Designing a minibinder against ribosome hibernation promoting factor

The target, ribosome hibernation promoting factor from Nitrospirota: MQLRITGRHVEVTAALRRYLETRMKRLERYGPTLGPVQVVLGVEKFRHTAEVVLTLNGAVIQAKTSTKDLYVSIDQLFDKISNQMRKHKEKLVSHKPARVSARRAALDVREAEPKSVGLKTVRPSLRRLTIAEALERLGAQPSALVVFVDAASNRVQVVRRLEPDSIELIDPQPV

The starting minibinder, 69 residues long: SDEELLEEYRENYARNDRSMEAMEEYRRERRARGEAEDEEEEEEDFLLAVSIMRESDREMEERVRRRMA

Predicted complex (target, then binder):
């Protein structure tokens, strides 16, 4: 995570940076792909302000707080941005309710070739796994797959099930 | 001056105490509203902030000690 902190009439000490880094690192639980996070701390008419701007999945998310205490402003800022990120994540999931989406996904897999209407973008978290660990995560259903970073080669690989007893390892090679 | 440094130390110490009290109050209010998500993480974050403020207090105390030695 890239974190940029700017102080407006507020000194950004190494200790204060450590506090912000710890709090903002917890935001990674809402998605692995956080863009650069910008935090601005300031003083405005005897109030301490804190503002954050970040990008999650192409959406700009921002919050601003103002209280009489800098640390309280930071804590409130974290709560606001976490709530917005949680709601953003819920919108992505709830666009298609999980039970209905699971049934539709299964049906779409059975019919995907003739009914593909356009490009759908999926951005799963890339986990660092061994091939053995990837195989453990691989589902038994037809066309199940796992995309991961192979711990041994440090290359992105895919394992996918072709048949109940047949698994393919796809190991893309740079050209 | 020595008096200005002592005043800065006292002001910094008092400010850190007020911040700790304000943070505790905010956490109580949020818990009362049912907005607390993870009490263990919140405690860790609070203890980190206290550690930071106590380190600041120690740094100022050391400055006073060196100036007056």
């Amino acid at each position: 995570m890239q974190l940029r902190i700017t102080g407006r009439h507020v000194e950004v000490t190494a200790a204060l940076r450590r506090y912000l880094e710890t709090r903002m690192k917890r935001l990674e639980r809402y998605g692995p792909t956080l863009g650069p996070v910008q935090v601005v701390l300031g003083v405005e008419k005897f109030r301490h302000t804190a503002e954050v701007v970040l990008t999650l999945n192409g959406a700009v998310i921002q919050a601003k707080t103002s209280t009489k205490d800098l640390y309280v402003s930071i804590d409130q800022l974290f709560d606001k941005i976490s709530n917005q990120m949680r709601k953003h994540k819920e919108k992505l999931v709830s666009h298609k309710p999980a039970r209905v989406s699971a049934r539709r996904a299964a049906l779409d897999v059975r019919e995907a070739e003739p009914k593909s209407v356009g490009l759908k973008t999926v951005r799963p978290s890339l986990r660092r796994l061994t091939i053995a660990e990837a195989l453990e995560r691989l589902g038994a259903q037809p066309s199940a797959l796992v995309v991961f970073v192979d711990a041994a080669s440090n290359r992105v690989q895919v394992v996918r099930r072709l048949e109940p007893d047949s698994i393919e390892l796809i190991d893309p090679q740079p050209v | 001056s020595d008096e200005e440094l002592l005043e800065e130390y006292r002001e910094n110490y008092a400010r850190n105490d007020r911040s700790m009290e304000a943070m505790e109050e905010y956490r109580r209010e949020r818990r009362a509203r049912g907005e607390a998500e993870d009490e263990e993480e919140e405690e860790e974050d609070f203890l980190l902030a206290v550690s930071i403020m106590r380190e600041s207090d120690r740094e100022m105390e050391e400055r006073v000690r060196r100036r007056m030695a």

The site lies mostly on target helices. One side is rich in arginine (Arg18, Arg23, Arg26, Arg29), another is acidic (Asp69, Asp75, Asp79), and Tyr19, Tyr71 and Val72 offer nonpolar surface. The binder meets it with two helices and their connecting loop. Each round makes substitutions in the incumbent, the best design so far. Nothing is measured in a lab: structures and outcomes alike are computed.

Binder Glu41 forms salt bridges with target Arg26 and Arg29, while Ala49 rests against target Tyr19 and Tyr71. What do Glu41→Asn and Ala49→Met do to predicted affinity? They lower it, leaving no reliable binding arrangement. Lost charge pairing or crowding by methionine could be responsible.

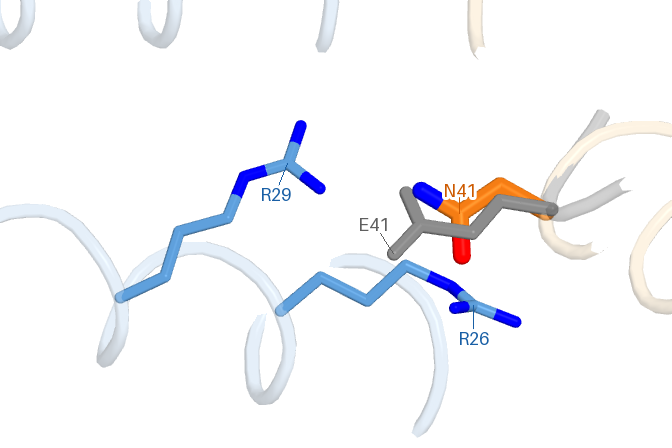
Glu41→Asn, overlaid on the earlier pose, with the old side chain gray, the new one orange and target Arg26 and Arg29 blue. Dashes in these pictures mark polar contacts in a single prediction; a bond that most other predictions lack is treated as absent in the text.

Binder Ser19 hydrogen-bonds to target Asp69, and Ile52 touches target Ala15 and Tyr19. Would Ser19→Lys with Ile52→Val improve on the incumbent? No, the prediction is a large setback, with the binder's placement uncertain. Lysine may be too long to replace serine's bond, and valine may leave a gap.

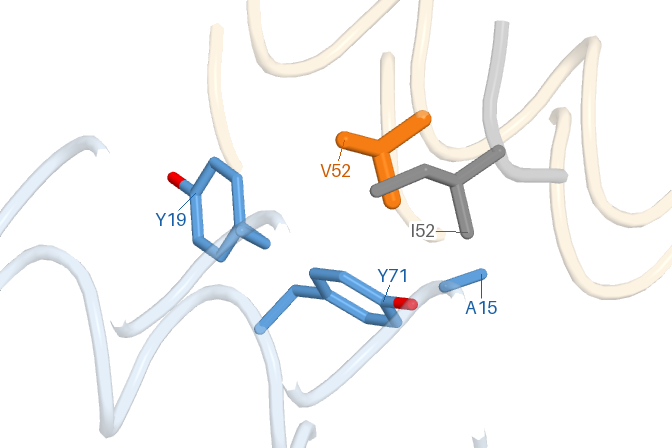
Ile52→Val with target Ala15, Tyr19 and Tyr71.

Binder Tyr26, in the first helix, lies against target Val72, Asp75 and Gln76 and hydrogen-bonds to Asp79. Is the Tyr26→Met variant a tighter or looser binder? It is predicted to be far looser, and its contacts cannot be trusted. Methionine lacks both the flat ring and the hydroxyl, which probably matter here.

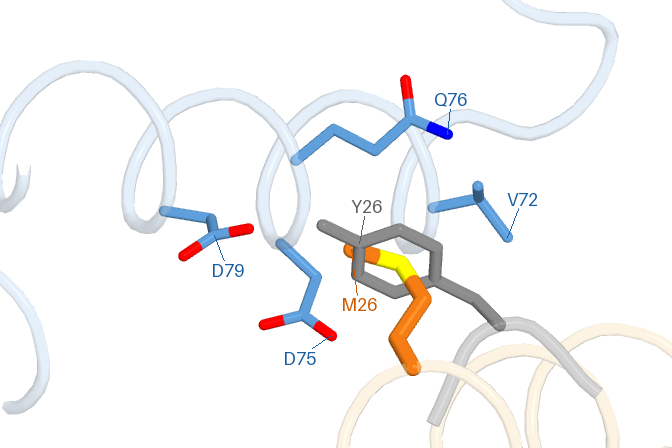
Tyr26→Met with target Val72, Asp75, Gln76 and Asp79.

Binder Ala22 touches target Asp69, and Leu48 touches target Arg18, Tyr19 and Thr22. How do Ala22→Ser and Leu48→Ile alter recognition? Predicted recognition worsens, and no dependable complex emerges. Both replacements favor helices less than the originals, a possible cause.

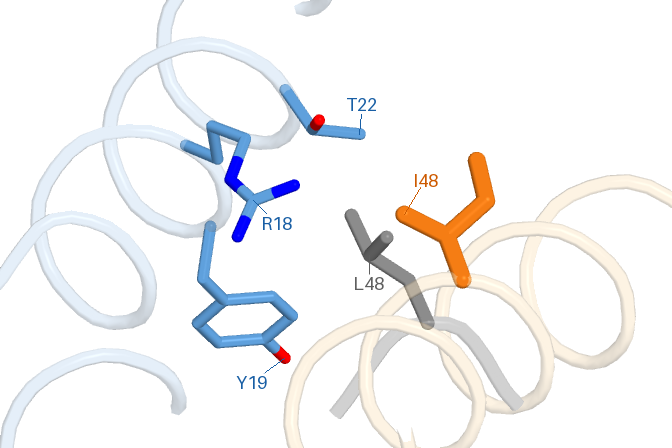
Leu48→Ile with target Arg18, Tyr19 and Thr22.

Suppose Tyr26→Leu replaces the binder ring that covers target Val72 and bonds to Asp79. What happens to binding? It is predicted to weaken, with no clear docking position. Since methionine also loses ground, hydrophobic bulk alone seems a poor substitute for tyrosine.

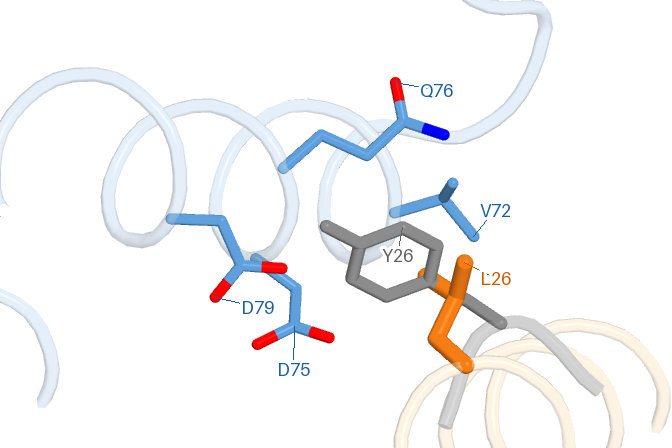
Tyr26→Leu with target Val72, Asp75, Gln76 and Asp79.

Binder Met23 sits against target Tyr71, and Glu41 pairs with target Arg26 and Arg29. How do Met23→Ile and Glu41→Gln affect the bound state? The modelled complex is greatly destabilised and its geometry uncertain. Glutamine cannot form salt bridges, and isoleucine's branch near the backbone may fit poorly; their effects cannot be separated.

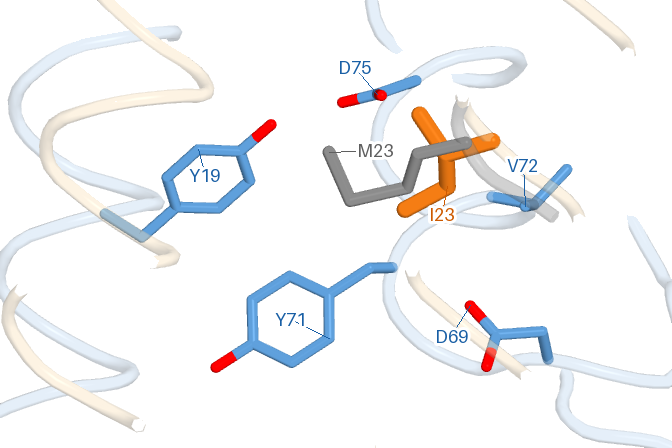
Met23→Ile, overlaid on the earlier pose, with target Tyr19, Tyr71 and Val72.

Binder Ser19 bonds to target Asp69, while Glu37 in the loop pairs with target Arg29 and Arg86. What do Ser19→Thr and Glu37→Met do to affinity? Predicted affinity falls sharply, with no reliable contacts to inspect. The loop may need its charge, or threonine's extra methyl may interfere.

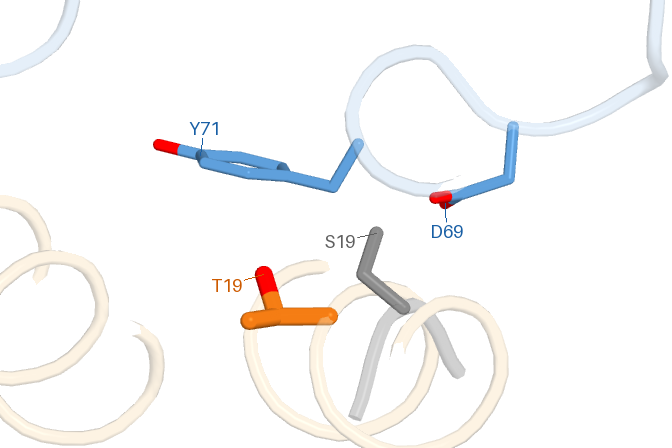
Ser19→Thr, overlaid on the earlier pose, with target Asp69 and Tyr71.

Would Met23→Arg, at the binder's contact with target Tyr71, improve the design? No, it is a major predicted setback, leaving the docking in doubt. Despite acidic target residues nearby, this spot probably disfavors a partly buried charge.

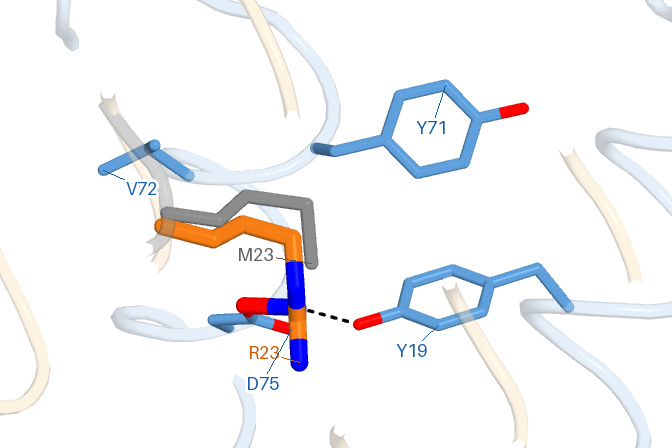
Met23→Arg with target Tyr19, Tyr71, Val72 and Asp75.

Binder Glu41 pairs with target Arg26 and Arg29, and Leu48 meets target Arg18, Tyr19 and Thr22. Do Glu41→Gln and Leu48→Trp make binding tighter or looser? Much looser, by prediction, with no trustworthy placement. Tryptophan may be too bulky, although charge loss is common to every Glu41 variant so far.

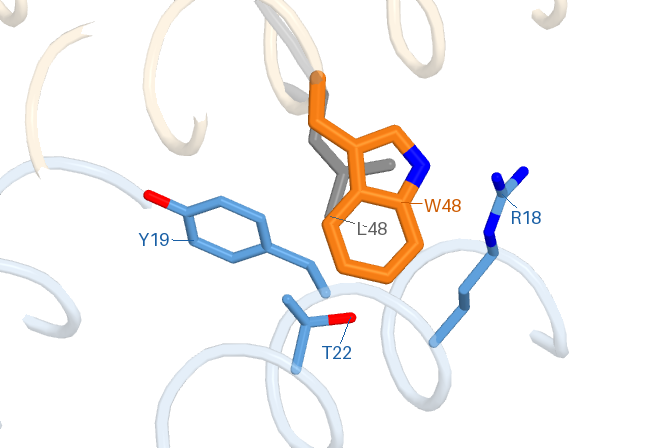
Leu48→Trp, overlaid on the earlier pose, with target Arg18, Tyr19 and Thr22.

How does Met23→Asn, again opposite target Tyr71, alter recognition? Computed recognition worsens greatly, and the interface is poorly defined. Short, polar asparagine probably cannot supply the nonpolar contact. The starting design remains the incumbent.

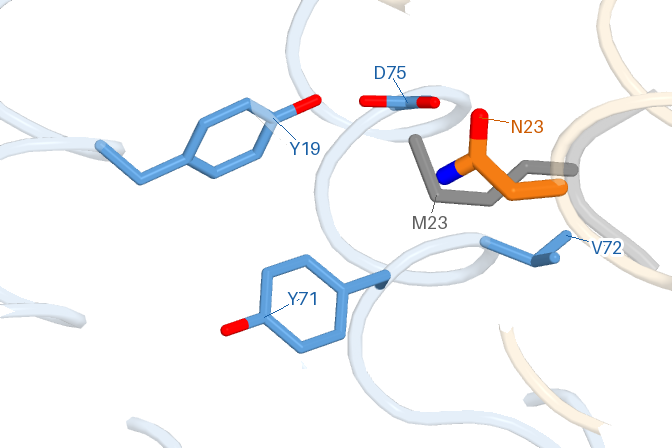
Met23→Asn, overlaid on the earlier pose, with target Tyr19, Tyr71, Val72 and Asp75.

Suppose Leu48→Glu is made in the binder's second helix, where leucine touches target Arg18, Tyr19 and Thr22. What happens to binding? It is expected to improve, and this variant becomes the incumbent. Glu48 forms a salt bridge with Arg18 and a hydrogen bond with Thr22, apparently using polar groups that leucine could only lean on. Binder Ser19 and Met23 also gain contacts with target Tyr71 and Tyr19, respectively.

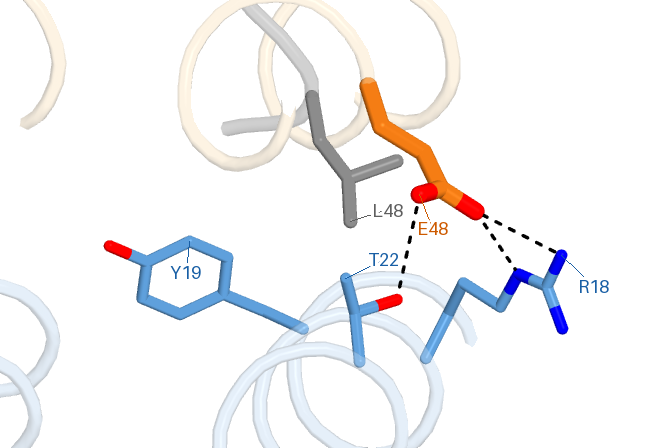
Leu48→Glu with target Arg18, Tyr19 and Thr22.

Binder Asp45 touches target Thr22 and forms salt bridges with Arg23 and Arg26; binder Ser56 has no steady partner. How do Asp45→Met and Ser56→Gly affect the bound state? It is predicted to be greatly stabilised, and both substitutions are carried forward.

The binder shifts. Met45 lies against target Arg23, Arg26 and Phe78, with a backbone hydrogen bond to Arg23, while Gly56 only grazes target Arg18. Binder Met23 trades target Tyr19 for Val72 and Asp75, and binder Ser19 and Glu41 lose some packing. Methionine's reach across the arginine stems to an aromatic ring plausibly outweighs the lost salt bridges, though glycine may contribute too.

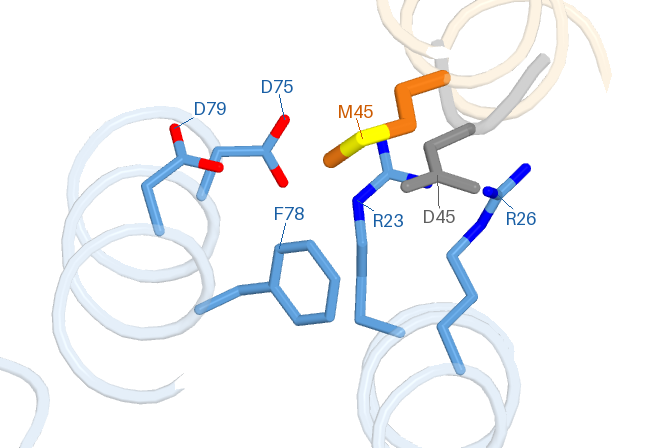
Asp45→Met, with the old binder overlaid on the new pose, near target Arg23, Arg26 and Phe78.

Binder Glu48 now touches target Thr22 and pairs with Arg23 and Arg26, while Glu35 in the binder's loop makes no lasting contact. What do Glu35→Leu and Glu48→Ser do to predicted affinity? They lower it steeply, and no convincing complex remains. Losing the salt bridges that Glu48 takes over from Asp45 is a likely cause, but the loop substitution may also hurt.

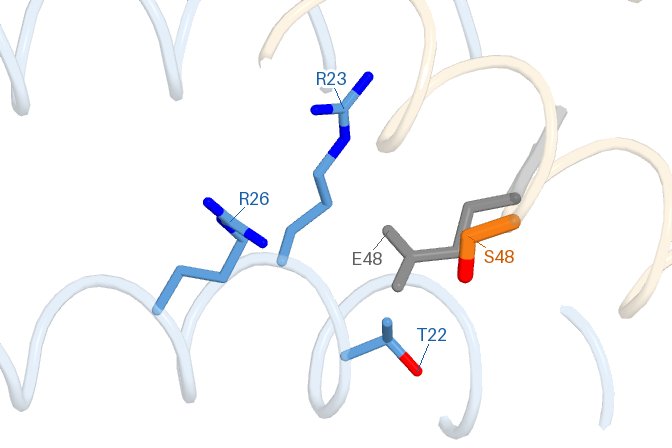
Glu48→Ser with target Thr22, Arg23 and Arg26.

Binder Met23 touches target Tyr71, Val72 and Asp75, and binder Met53 also meets Tyr71. Would Met23→Leu with Met53→Ile improve on the incumbent? Yes, an improvement is predicted, and both are kept. Their partners stay the same, and binder Arg27 loses packing against target Asp75, so the contacts do not explain the gain. Less flexible side chains may cost less to hold in place.

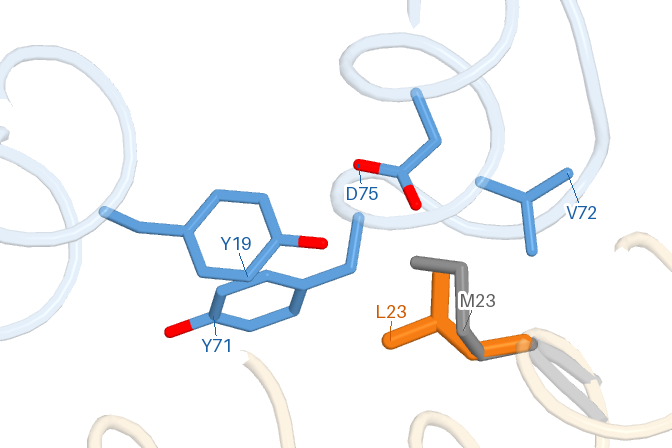
Met23→Leu with target Tyr19, Tyr71, Val72 and Asp75.

Leu6 and Glu24, in the binder's first helix, make no steady target contact. Is the variant with Leu6→Ala and Glu24→Arg tighter or looser? Neither: predicted affinity roughly matches the incumbent, which stays. The new residues do not engage the target either, which probably explains the tie.

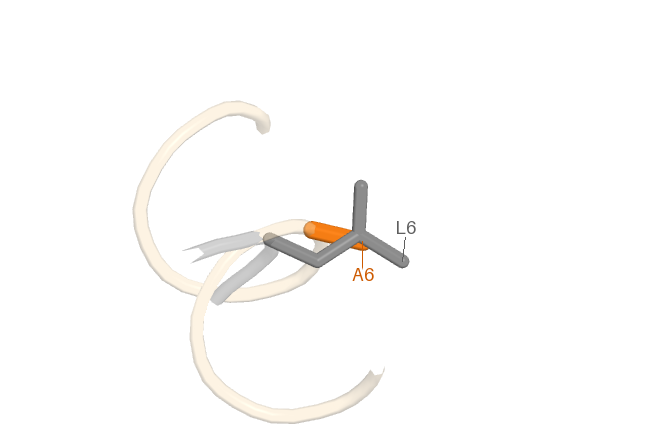
Leu6→Ala, with no target residue close enough to draw.

Binder Glu29, in the same helix, also lacks a steady target partner. How does Glu29→Arg alter recognition? Predicted recognition becomes far worse. The new arginine finds no target partner, yet the binder shifts and its Glu37 loses the salt bridge to target Arg86. The charge reversal may act indirectly, by disturbing the binder's own arginine-rich helix.

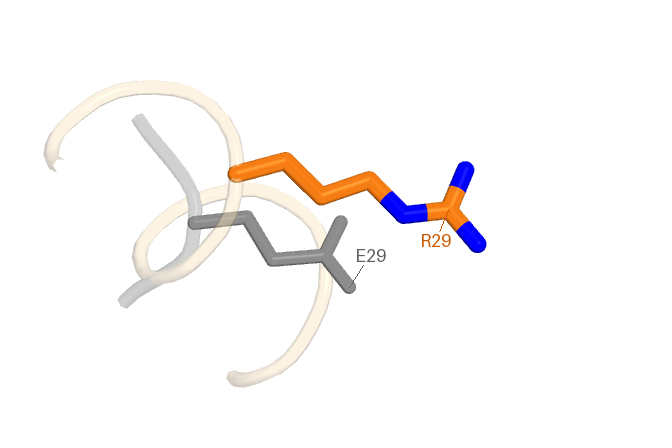
Glu29→Arg, with the old binder overlaid on the new pose and no target residue close enough to draw.

Binder Arg30 rests against target Asp79 in a salt bridge, while binder Glu7 has no regular contact. Suppose Glu7→Ala and Arg30→Lys are introduced: what happens to binding? Little change is predicted, and neither is adopted. Ala7 stays out of the interface and Lys30 keeps the salt bridge, suggesting that either positive side chain serves.

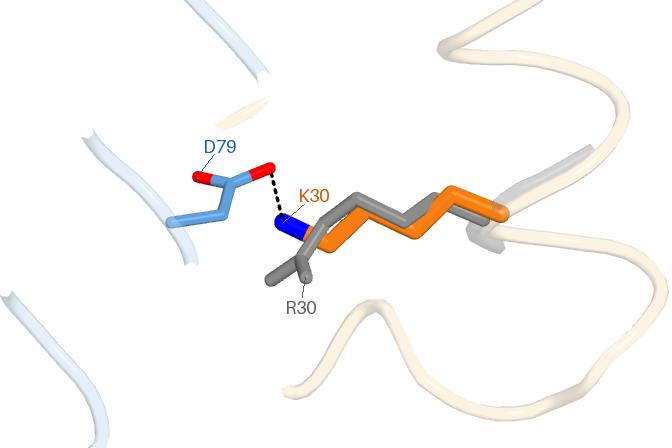
Arg30→Lys with target Asp79.

The best design carries Met23→Leu, Asp45→Met, Leu48→Glu, Met53→Ile and Ser56→Gly. It is predicted to bind far better than the start, with a confidently modelled interface.

Its sequence: SDEELLEEYRENYARNDRSMEALEEYRRERRARGEAEDEEEEEEMFLEAVSIIREGDREMEERVRRRMA

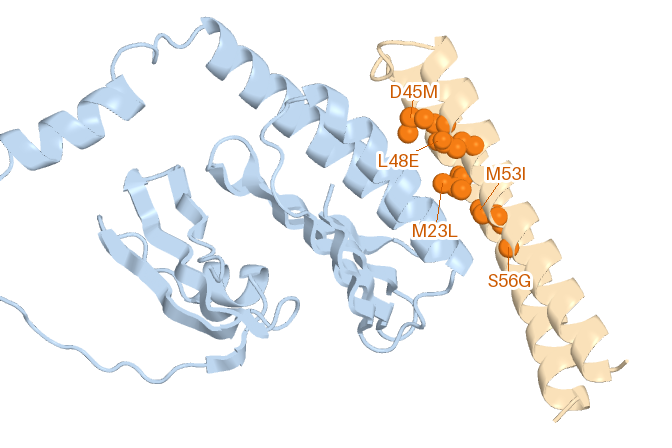
The final complex, with the target pale blue, the binder pale orange and side chains that differ from the start as orange spheres.

On the binder's first helix, the predictions favor tyrosine at 26, reaching target Asp79, and arginine or lysine at 30. Around target Tyr71 they favor nonpolar side chains, with leucine at 23 and isoleucine at 53 the best pair tried. Binder Ser19 and Ala22 by target Asp69, and binder Ala49 and Ile52 by target Tyr19, look worth retaining, though none is tested alone.

Facing the target's arginines, the predictions favor glutamates at binder positions 37, 41 and 48, with only 48 supported by a single substitution. Charge is not needed everywhere: methionine at 45, introduced alongside glycine at 56, reaches target Phe78. The changes to avoid in the binder are polar or charged residues at 23, aliphatic replacements at 26, removal of those interface glutamates, and arginine at 29, even though that position has no steady contact with the target.